# Substitutions in a nanobody designed against a KfrA domain protein

The target is a KfrA N-terminal DNA-binding domain-containing protein from Gammaproteobacteria.

Target sequence: MTNERNEDLNSEQFVLERAVTRAVLNGAKPADVAAVNGIKYAACREMIHKYCKYANREVYEKLNIDAANMDNHSPYLEILRENKQLFIGLDECNKTEGQLRRDIAEREKRLANANIALRAERSELDQLQSELRMISVK

Starting nanobody, numbered sequentially rather than by an antibody scheme: DVQLVESGGGVVQPGGSLRLSCVASGYTDSINVMGWYRQAPGKEREKVAHILRVFPPEYADSAKGRFTISRDESKNTVYLQMNSLRPEDTAAYYCRAYVYADDVAYWGQGTLVTVSS

Backbone model:
């Protein structure tokens, strides 16, 4: 059901799950992250499970990780950390894509404005050339 | 239940600054995410920024570099410092708190910000 979780990437559930998972993949203990955030330890483990499936379902499922066994020193957690670039890297690519889309939109707007200004200058030039022709015929 | 009360809105000139406050009361220990949203006349409500307990805050593109969200846990208060204000920032600003355990969100009443010359 990854599409349901992806429908609102700004949902508070998603942002919390992302933040918890990034901290744990970067070395924080799940129990410590849970305590500081006022979340049950079991919920913290489920957050990591859900986000890693979102980030890279094929790799995560091949690792055959059970979220219920994701303790502070679990070999499953160490496997996730050894592979963290497959989970963090996808998130980084999504951020880069978003930035590029915004940059493209801004440049397209600038180009459209420049074309409007150029058309205005061409229209004025054509008017002046027409006026000159009328004077020359007389 | 959680109650949120915003304050700090007002009328400022372009380029000016305002600091919004959101005081949370009630069952505040369970709040996981707090954020600021805004709604300009005739537009949909949009997120401006959010903050979690110990993680870096995140901002909408329109707010980056000008607005700062911060949290004072001792006062159960979240702030939005708004600098270099523009007329398009004119909106009602709302505080929102999210409780993960119950999957419930709470809204404040809103505070009006008007940026005009």
């Amino acid at each position: 059901m990854t599409n349901e979780r992806n429908e609102d990437l700004n949902s508070e559930q998603f942002v919390l799950e992302r933040a918890v998972t990034r901290a744990v993949l970067n070395g924080a203990k799940p129990a410590d992250v849970a305590a500081v955030n006022g979340i049950k330890y079991a919920a913290c483990r489920e957050m990591i499970h859900k986000y890693c499936k979102y980030a890279n379902r094929e790799v995560y499922e091949k690792l055959n990780i059970d979220a219920a066994n994701m303790d502070n020193h679990s070999p499953y957690l160490e496997i996730l950390r050894e592979n963290k670039q497959l989970f963090i890297g996808l998130d980084e690519c999504n951020k880069t894509e978003g930035q590029l889309r915004r940059d493209i939109a801004e440049r397209e707007k600038r180009l459209a404005n420049a074309n409007i200004a150029l058309r205005a200058e061409r229209s004025e030039l054509d008017q002046l050339q027409s006026e000159l022709r009328m004077i020359s015929v007389k | 239940d959680v109650q949120l009360v915003e304050s700090g809105g007002g009328v400022v000139q372009p380029g000016g600054s305002l600091r919004l406050s959101c005081v949370a009361s009630g069952y505040t220990d369970s709040i996981n995410v707090m954020g600021w949203y805004r709604q300009a006349p005739g537009k949909e409500r949009e997120k401006v920024a959010h903050i979690l307990r110990v993680f870096p805050p995140e901002y909408a593109d329109s707010a980056k570099g000008r607005f700062t969200i911060s949290r004072d846990e001792s006062k159960n208060t979240v702030y939005l410092q708004m600098n270099s204000l523009r007329p398009e920032d004119t909106a009602a600003y709302y505080c929102r708190a999210y409780v993960y355990a119950d999957d419930v969100a709470y809204w404040g009443q809103g505070t009006l910000v008007t940026v005009s010359s």

Every structure and outcome here is a computed prediction, and none has been confirmed by experiment.

1. Let's talk about N32P, V33G and Y98H. Together they are predicted to hurt binding badly, so the starting design remains the template. In it, the binder's Asn32 lies against target Leu16 and hydrogen-bonds to the backbone of target Asn37. Binder Val33 and Tyr98 both touch target Glu12, and Tyr98 hydrogen-bonds to target Gln13. The mutant cannot be placed reliably, perhaps because proline and glycine alter CDR1 while histidine shortens the reach of CDR3.

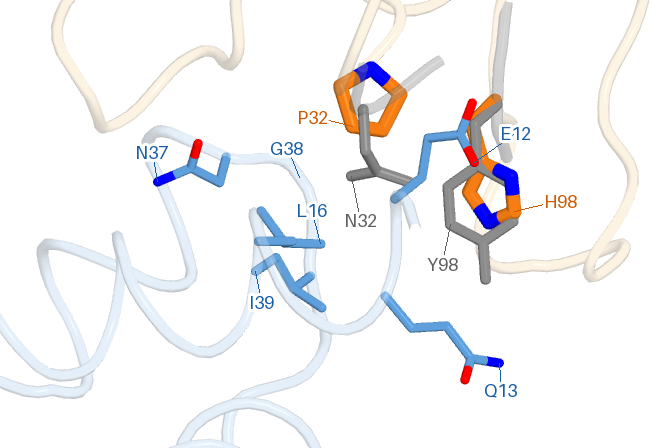
Y98H and N32P overlaid on the template's pose near target Glu12, Gln13, Leu16 and Asn37, with old side chains gray, new ones orange and target residues blue. Dashes in these pictures mark polar contacts in a single prediction; the text goes by what most predictions agree on, which may be fewer bonds.

2. Assuming the binder acquires R53H and V99T, the modelled complex will be far less stable, with no dependable pose. The template's Arg53, in CDR2, only grazes target Val36 and Asn37, and its Val99, in CDR3, has no lasting contact. The contacts do not explain so large a loss.

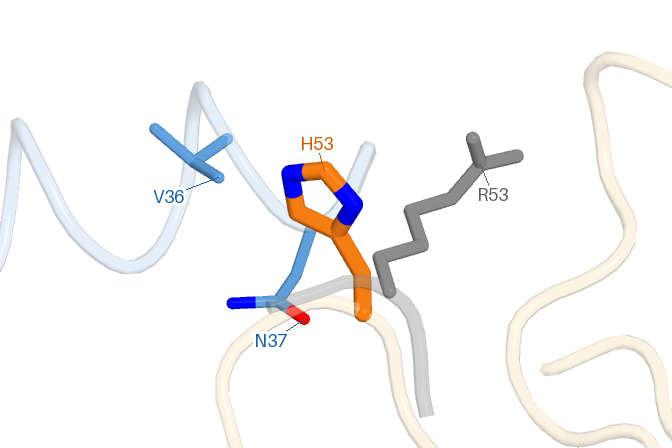
R53H overlaid on the template's pose beside target Val36 and Asn37.

3. One would expect the V54N, F55Y mutant to bind much more weakly than the template. In CDR2, Val54 rests on target Val36, and Phe55 covers target Ala19, Val20 and Asn37. Both substitutions bring polar groups to a mostly nonpolar patch, which may be why no convincing pose emerges.

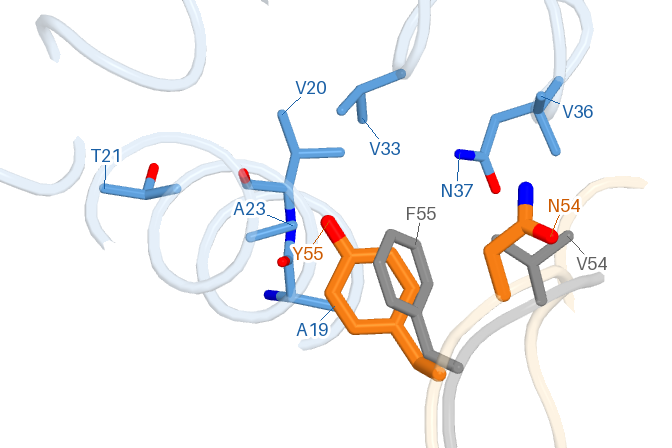
F55Y and V54N overlaid on the template's pose near target Ala19, Val20, Val36 and Asn37.

4. V33K with D103Q seems to diminish predicted affinity sharply. The template's Val33 sits against target Glu12, and its Asp103 hydrogen-bonds to target Gln13. Lysine beside glutamate sounds attractive, but its long chain may not fit where a compact valine does. The mutant's placement is too uncertain to tell.

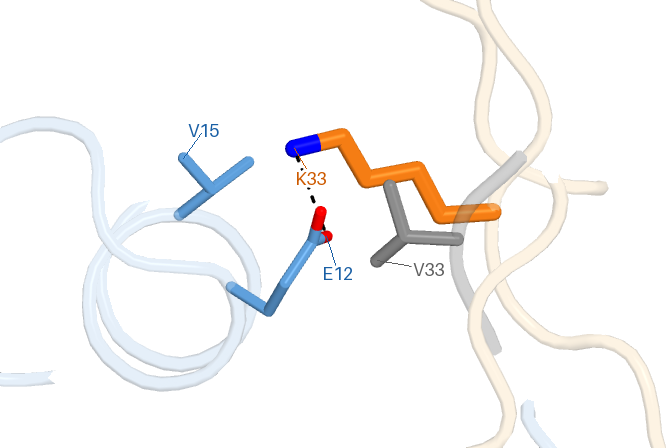
V33K beside target Glu12 and Val15.

5. The V54E, Y100F, D103E mutant is predicted to lose much of its affinity, and its pose is unresolved. Binder position 54 gains a charge where it faced nonpolar target Val36. Binder Tyr100, which lies on target Leu16 and Met47, loses its hydroxyl, and the acid that bonded to target Gln13 grows longer. Any of these could be responsible.

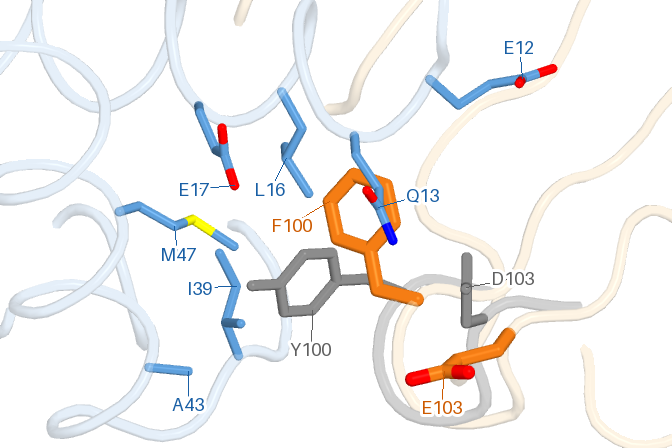
Y100F and D103E overlaid on the template's pose near target Gln13, Leu16 and Met47.

6. In simulations of the complex, the H50K, F55M mutant binds far less favorably than the template and finds no trustworthy position. Binder His50 ordinarily leans on target Val15, a poor neighbor for a charged lysine. Methionine keeps the greasy character of binder Phe55 but gives up its flat ring. The two effects cannot be separated here.

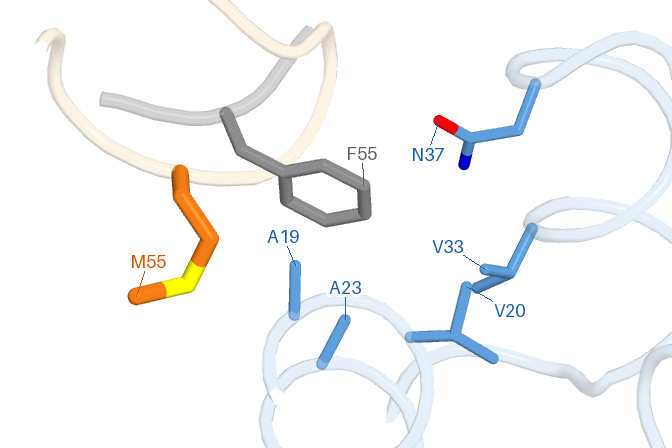
F55M near target Ala19, Val20, Ala23 and Asn37.

7. Let's talk about H50N and Y100W. The pair is predicted to hurt binding severely, leaving the pose in doubt. Asparagine offers target Val15 less surface than the binder's histidine does. Tryptophan is bulkier than the binder's tyrosine and might crowd the site formed by target Leu16 and Met47.

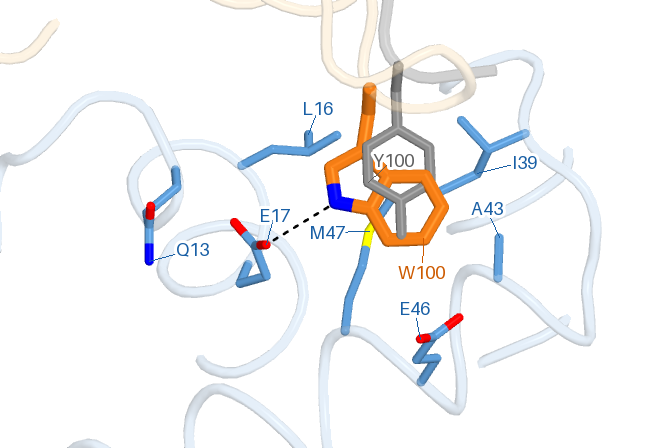
Y100W near target Leu16, Ile39 and Met47.

8. Assuming the binder acquires R53H and D103N, the complex is predicted to be more stable, and this mutant becomes the template. Binder His53 settles against target Asn37, which arginine only brushed, while binder Asn103 keeps just a faint touch on target Gln13. Binder Ser30 now hydrogen-bonds to the backbone of target Asn37, and binder Phe55 reaches target Ala23, although binder Tyr37 loses its hydrogen bond to target Glu12. Removing a negative charge near an acidic helix may help. R53H also appears in mutant 2, so its partner evidently matters.

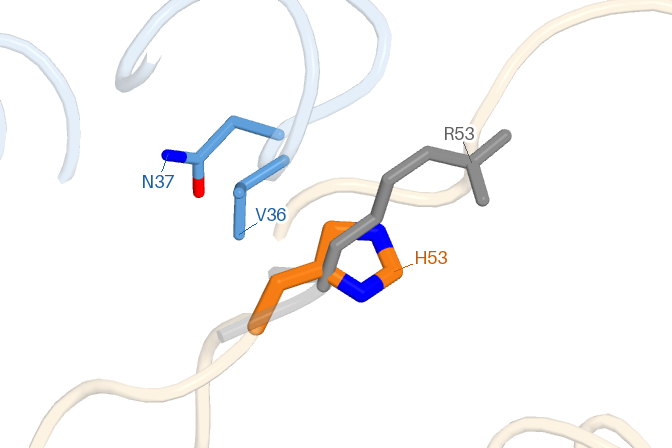
R53H beside target Val36 and Asn37.

9. One would expect the A101S, V104T, A105L mutant to bind about as tightly as the template, which is kept. None of the three original CDR3 residues steadily touches the target. Binder Leu105 now meets target Asp8 and Leu9, Thr104 skims that same leucine, and Ser101 stays clear. Binder Arg96 gains a salt bridge to target Asp8, and binder Tyr37 regains target Glu12 as binder Val33 lets go of it. Added contacts do not guarantee a better prediction.

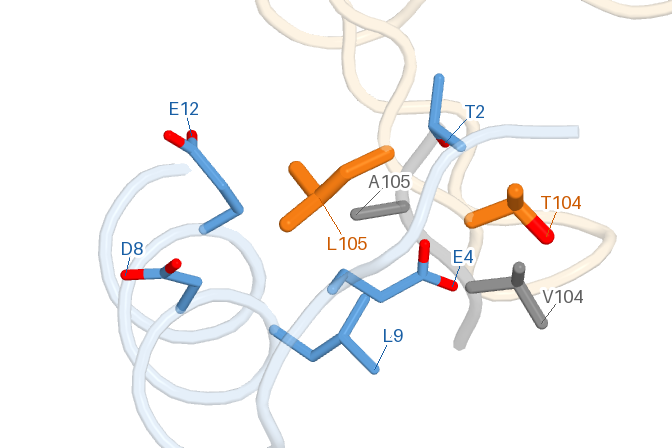
A105L and V104T near target Asp8, Leu9 and Glu12.

10. H50I with F55I seems to diminish predicted affinity, so neither is kept. Binder Ile50 still touches target Val15, as histidine did. Binder Ile55 holds target Ala19 but loses the ring's contacts with target Ala23 and Asn37. In this pose isoleucine may cover the patch less well, though position 50 could share the cost.

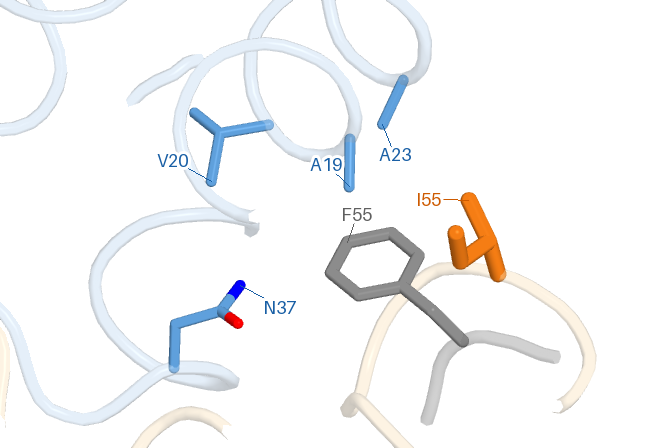
F55I near target Ala19, Ala23 and Asn37.

11. The F55G, V104T, A105L mutant is predicted to gain affinity, and it becomes the template. Binder Gly55 has no steady contact, and the pose shifts. Binder Val54 leaves target Val36 for Ala19 and Ala23, where the phenylalanine used to lie. Binder Val33 moves onto target Val15, while framework Tyr37 and Lys47 form a hydrogen bond and a salt bridge with target Glu12. Binder Leu105 spans target Glu4, Asp8 and Leu9, with Thr104 making only light contact. Since V104T and A105L bring no gain in mutant 9, glycine plausibly helps by letting the binder reseat, although it is never tried alone.

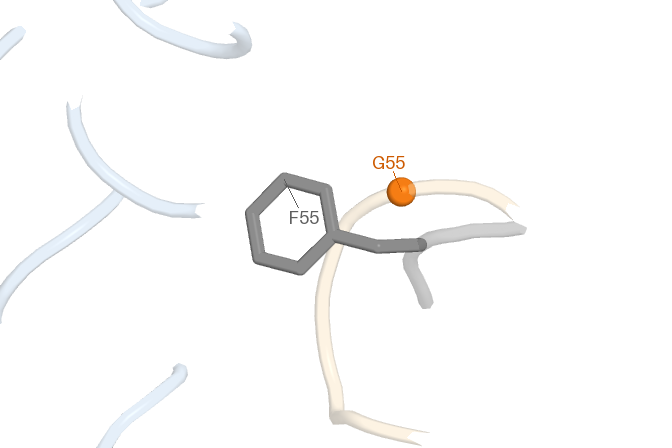
F55G with the old binder overlaid on the new pose, and no target residue close enough to draw.

12. In simulations, the L52F, Y98L, Y100A mutant binds far less favorably than the template and has no reliable pose. Binder Leu52 sits on target Val15 and Leu16, where phenylalanine may be too large. Binder Tyr98 stretches across target Leu9, Glu12 and Gln13, and binder Tyr100 across target Leu16, Ile39 and Met47. Removing both rings probably strips away much of the packing.

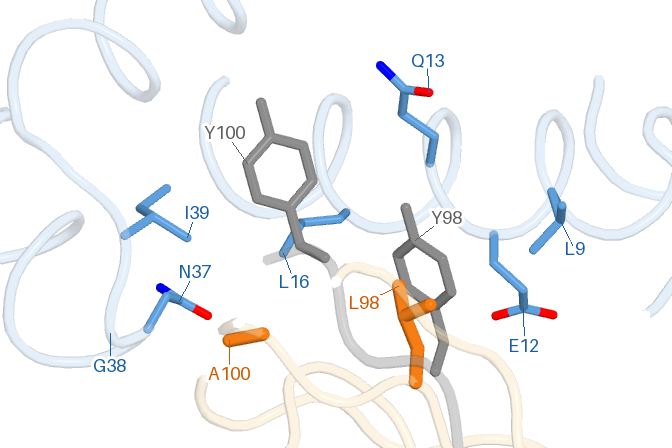
Y98L and Y100A overlaid on the template's pose near target Leu9, Glu12, Gln13, Leu16 and Ile39.

13. Let's talk about V33T, R96L and L105W. They are predicted to hurt binding greatly, with no clear pose remaining. Binder Arg96 forms salt bridges with target Asp8 and Glu12, which leucine cannot do, making it a natural suspect. However, threonine also puts a hydroxyl by target Val15, and tryptophan adds bulk by target Asp8 and Leu9.

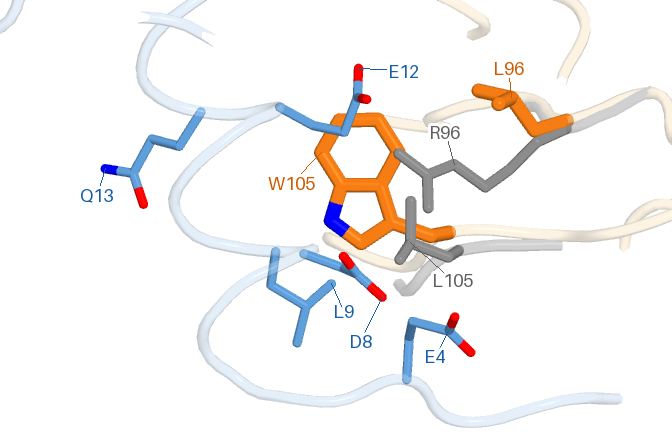
L105W and R96L overlaid on the template's pose near target Glu4, Asp8, Leu9 and Glu12.

14. Assuming the binder acquires H53P, Y100F and N103D, the computed complex will be much less stable, and its geometry uncertain. Proline removes the ring lying on target Val36 and Asn37 and constrains the CDR2 backbone. Binder Tyr100 again loses its hydroxyl, and a negative charge returns to binder position 103, now beside target Leu9. All are plausible costs.

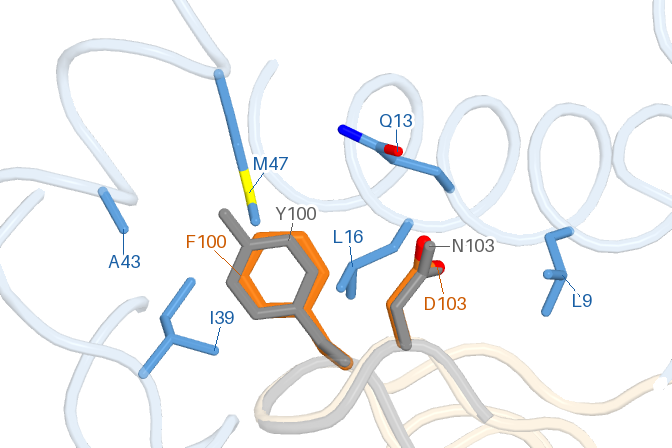
Y100F and N103D overlaid on the template's pose near target Leu9, Leu16, Ile39 and Met47.

15. One would expect the V54I, Y100K mutant to bind far more weakly than the template, and it cannot be positioned with confidence. Isoleucine only modestly enlarges binder Val54, which faces target Ala19 and Ala23. Lysine is the more drastic substitution, replacing an aromatic ring with a charged chain against nonpolar target Leu16, Ile39 and Met47.

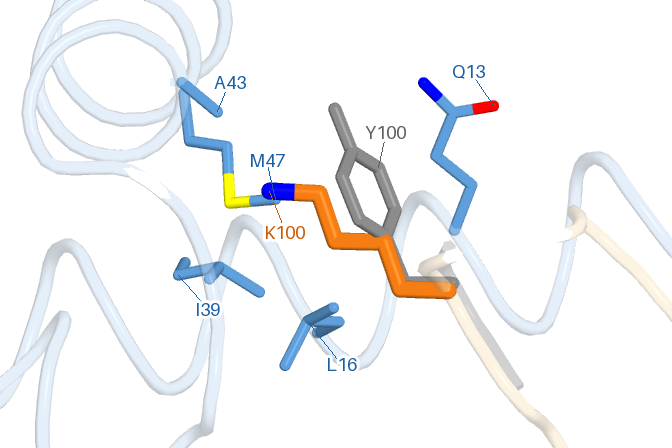
Y100K overlaid on the template's pose near target Leu16, Ile39 and Met47.

16. N103I with L105I seems to leave predicted affinity intact, and the template stays. Binder Ile103 touches target Leu9 as asparagine did, and binder Ile105 keeps target Asp8 and Leu9 while trading Glu4 for Glu12. Binder Tyr98 gains a hydrogen bond to target Gln13, but binder Lys47 loses its salt bridge. This end of CDR3 appears to tolerate different uncharged side chains.

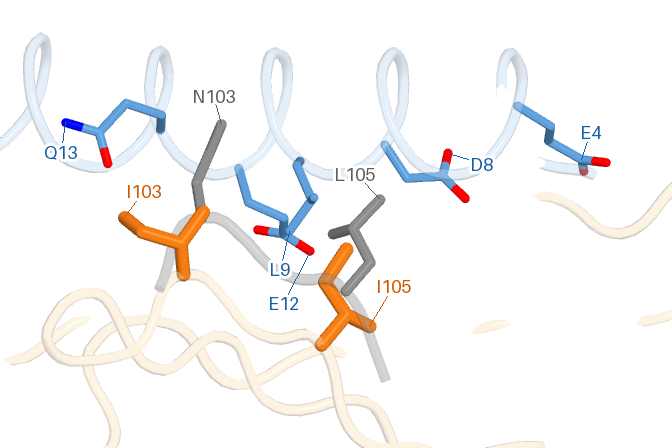
L105I and N103I near target Asp8, Leu9, Glu12 and Gln13.

17. The H53W, Y100L mutant is predicted to lose a great deal of affinity, with no credible pose. Tryptophan needs more room than binder His53 beside target Val36 and Asn37. Leucine suits the chemistry of target Leu16, Ile39 and Met47 but may lack the reach and shape of the binder's tyrosine.

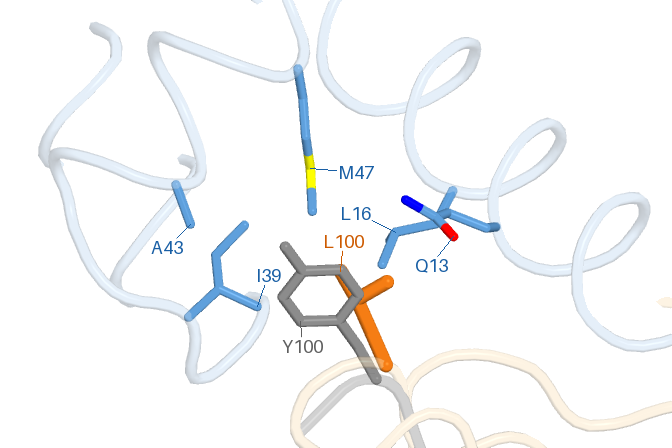
Y100L overlaid on the template's pose near target Leu16, Ile39 and Met47.

The best design overall is mutant 11, which carries R53H, F55G, D103N, V104T and A105L. It is predicted to bind far better than the starting nanobody, though its modelled interface is only moderately certain.

Final sequence: DVQLVESGGGVVQPGGSLRLSCVASGYTDSINVMGWYRQAPGKEREKVAHILHVGPPEYADSAKGRFTISRDESKNTVYLQMNSLRPEDTAAYYCRAYVYADNTLYWGQGTLVTVSS

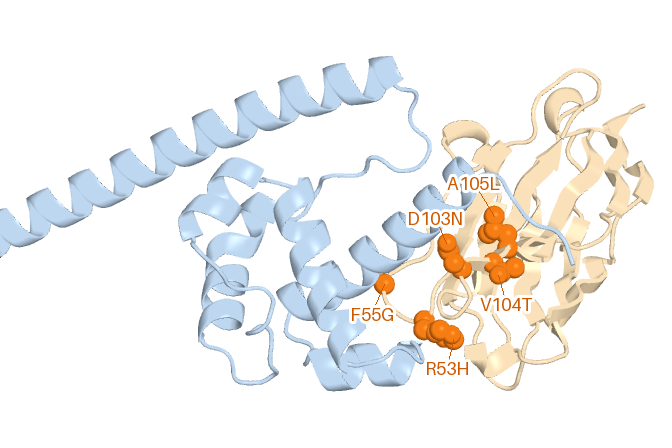
The final complex, with the target pale blue, the binder pale orange and the side chains that differ from the start shown as orange spheres.

The predictions favor a binder that combines charge pairing with close packing. Target Asp8 and Glu12 are met by a positive side chain at binder position 96, with binder Lys47 and Tyr37 also engaging that glutamate. Binder Glu58 pairs with target Arg18. Target Val15 and Leu16 take the binder's uncharged Asn32, Val33, His50 and Leu52. Tyrosines at binder positions 98 and 100 cover target Leu9 and Gln13 on one side and Leu16, Ile39 and Met47 on the other.

In CDR2, the models favor histidine at 53 against target Asn37, valine at 54 against the target's alanines, and glycine at 55. In CDR3, they favor an uncharged residue at 103 and accept leucine or isoleucine at 105.

The predictions argue against putting charges on the nonpolar patches, removing binder Arg96 or replacing binder Tyr100. Every mutant lacking that tyrosine fares far worse, even with phenylalanine in its place. Because substitutions always come in groups, these preferences are inferences rather than isolated effects.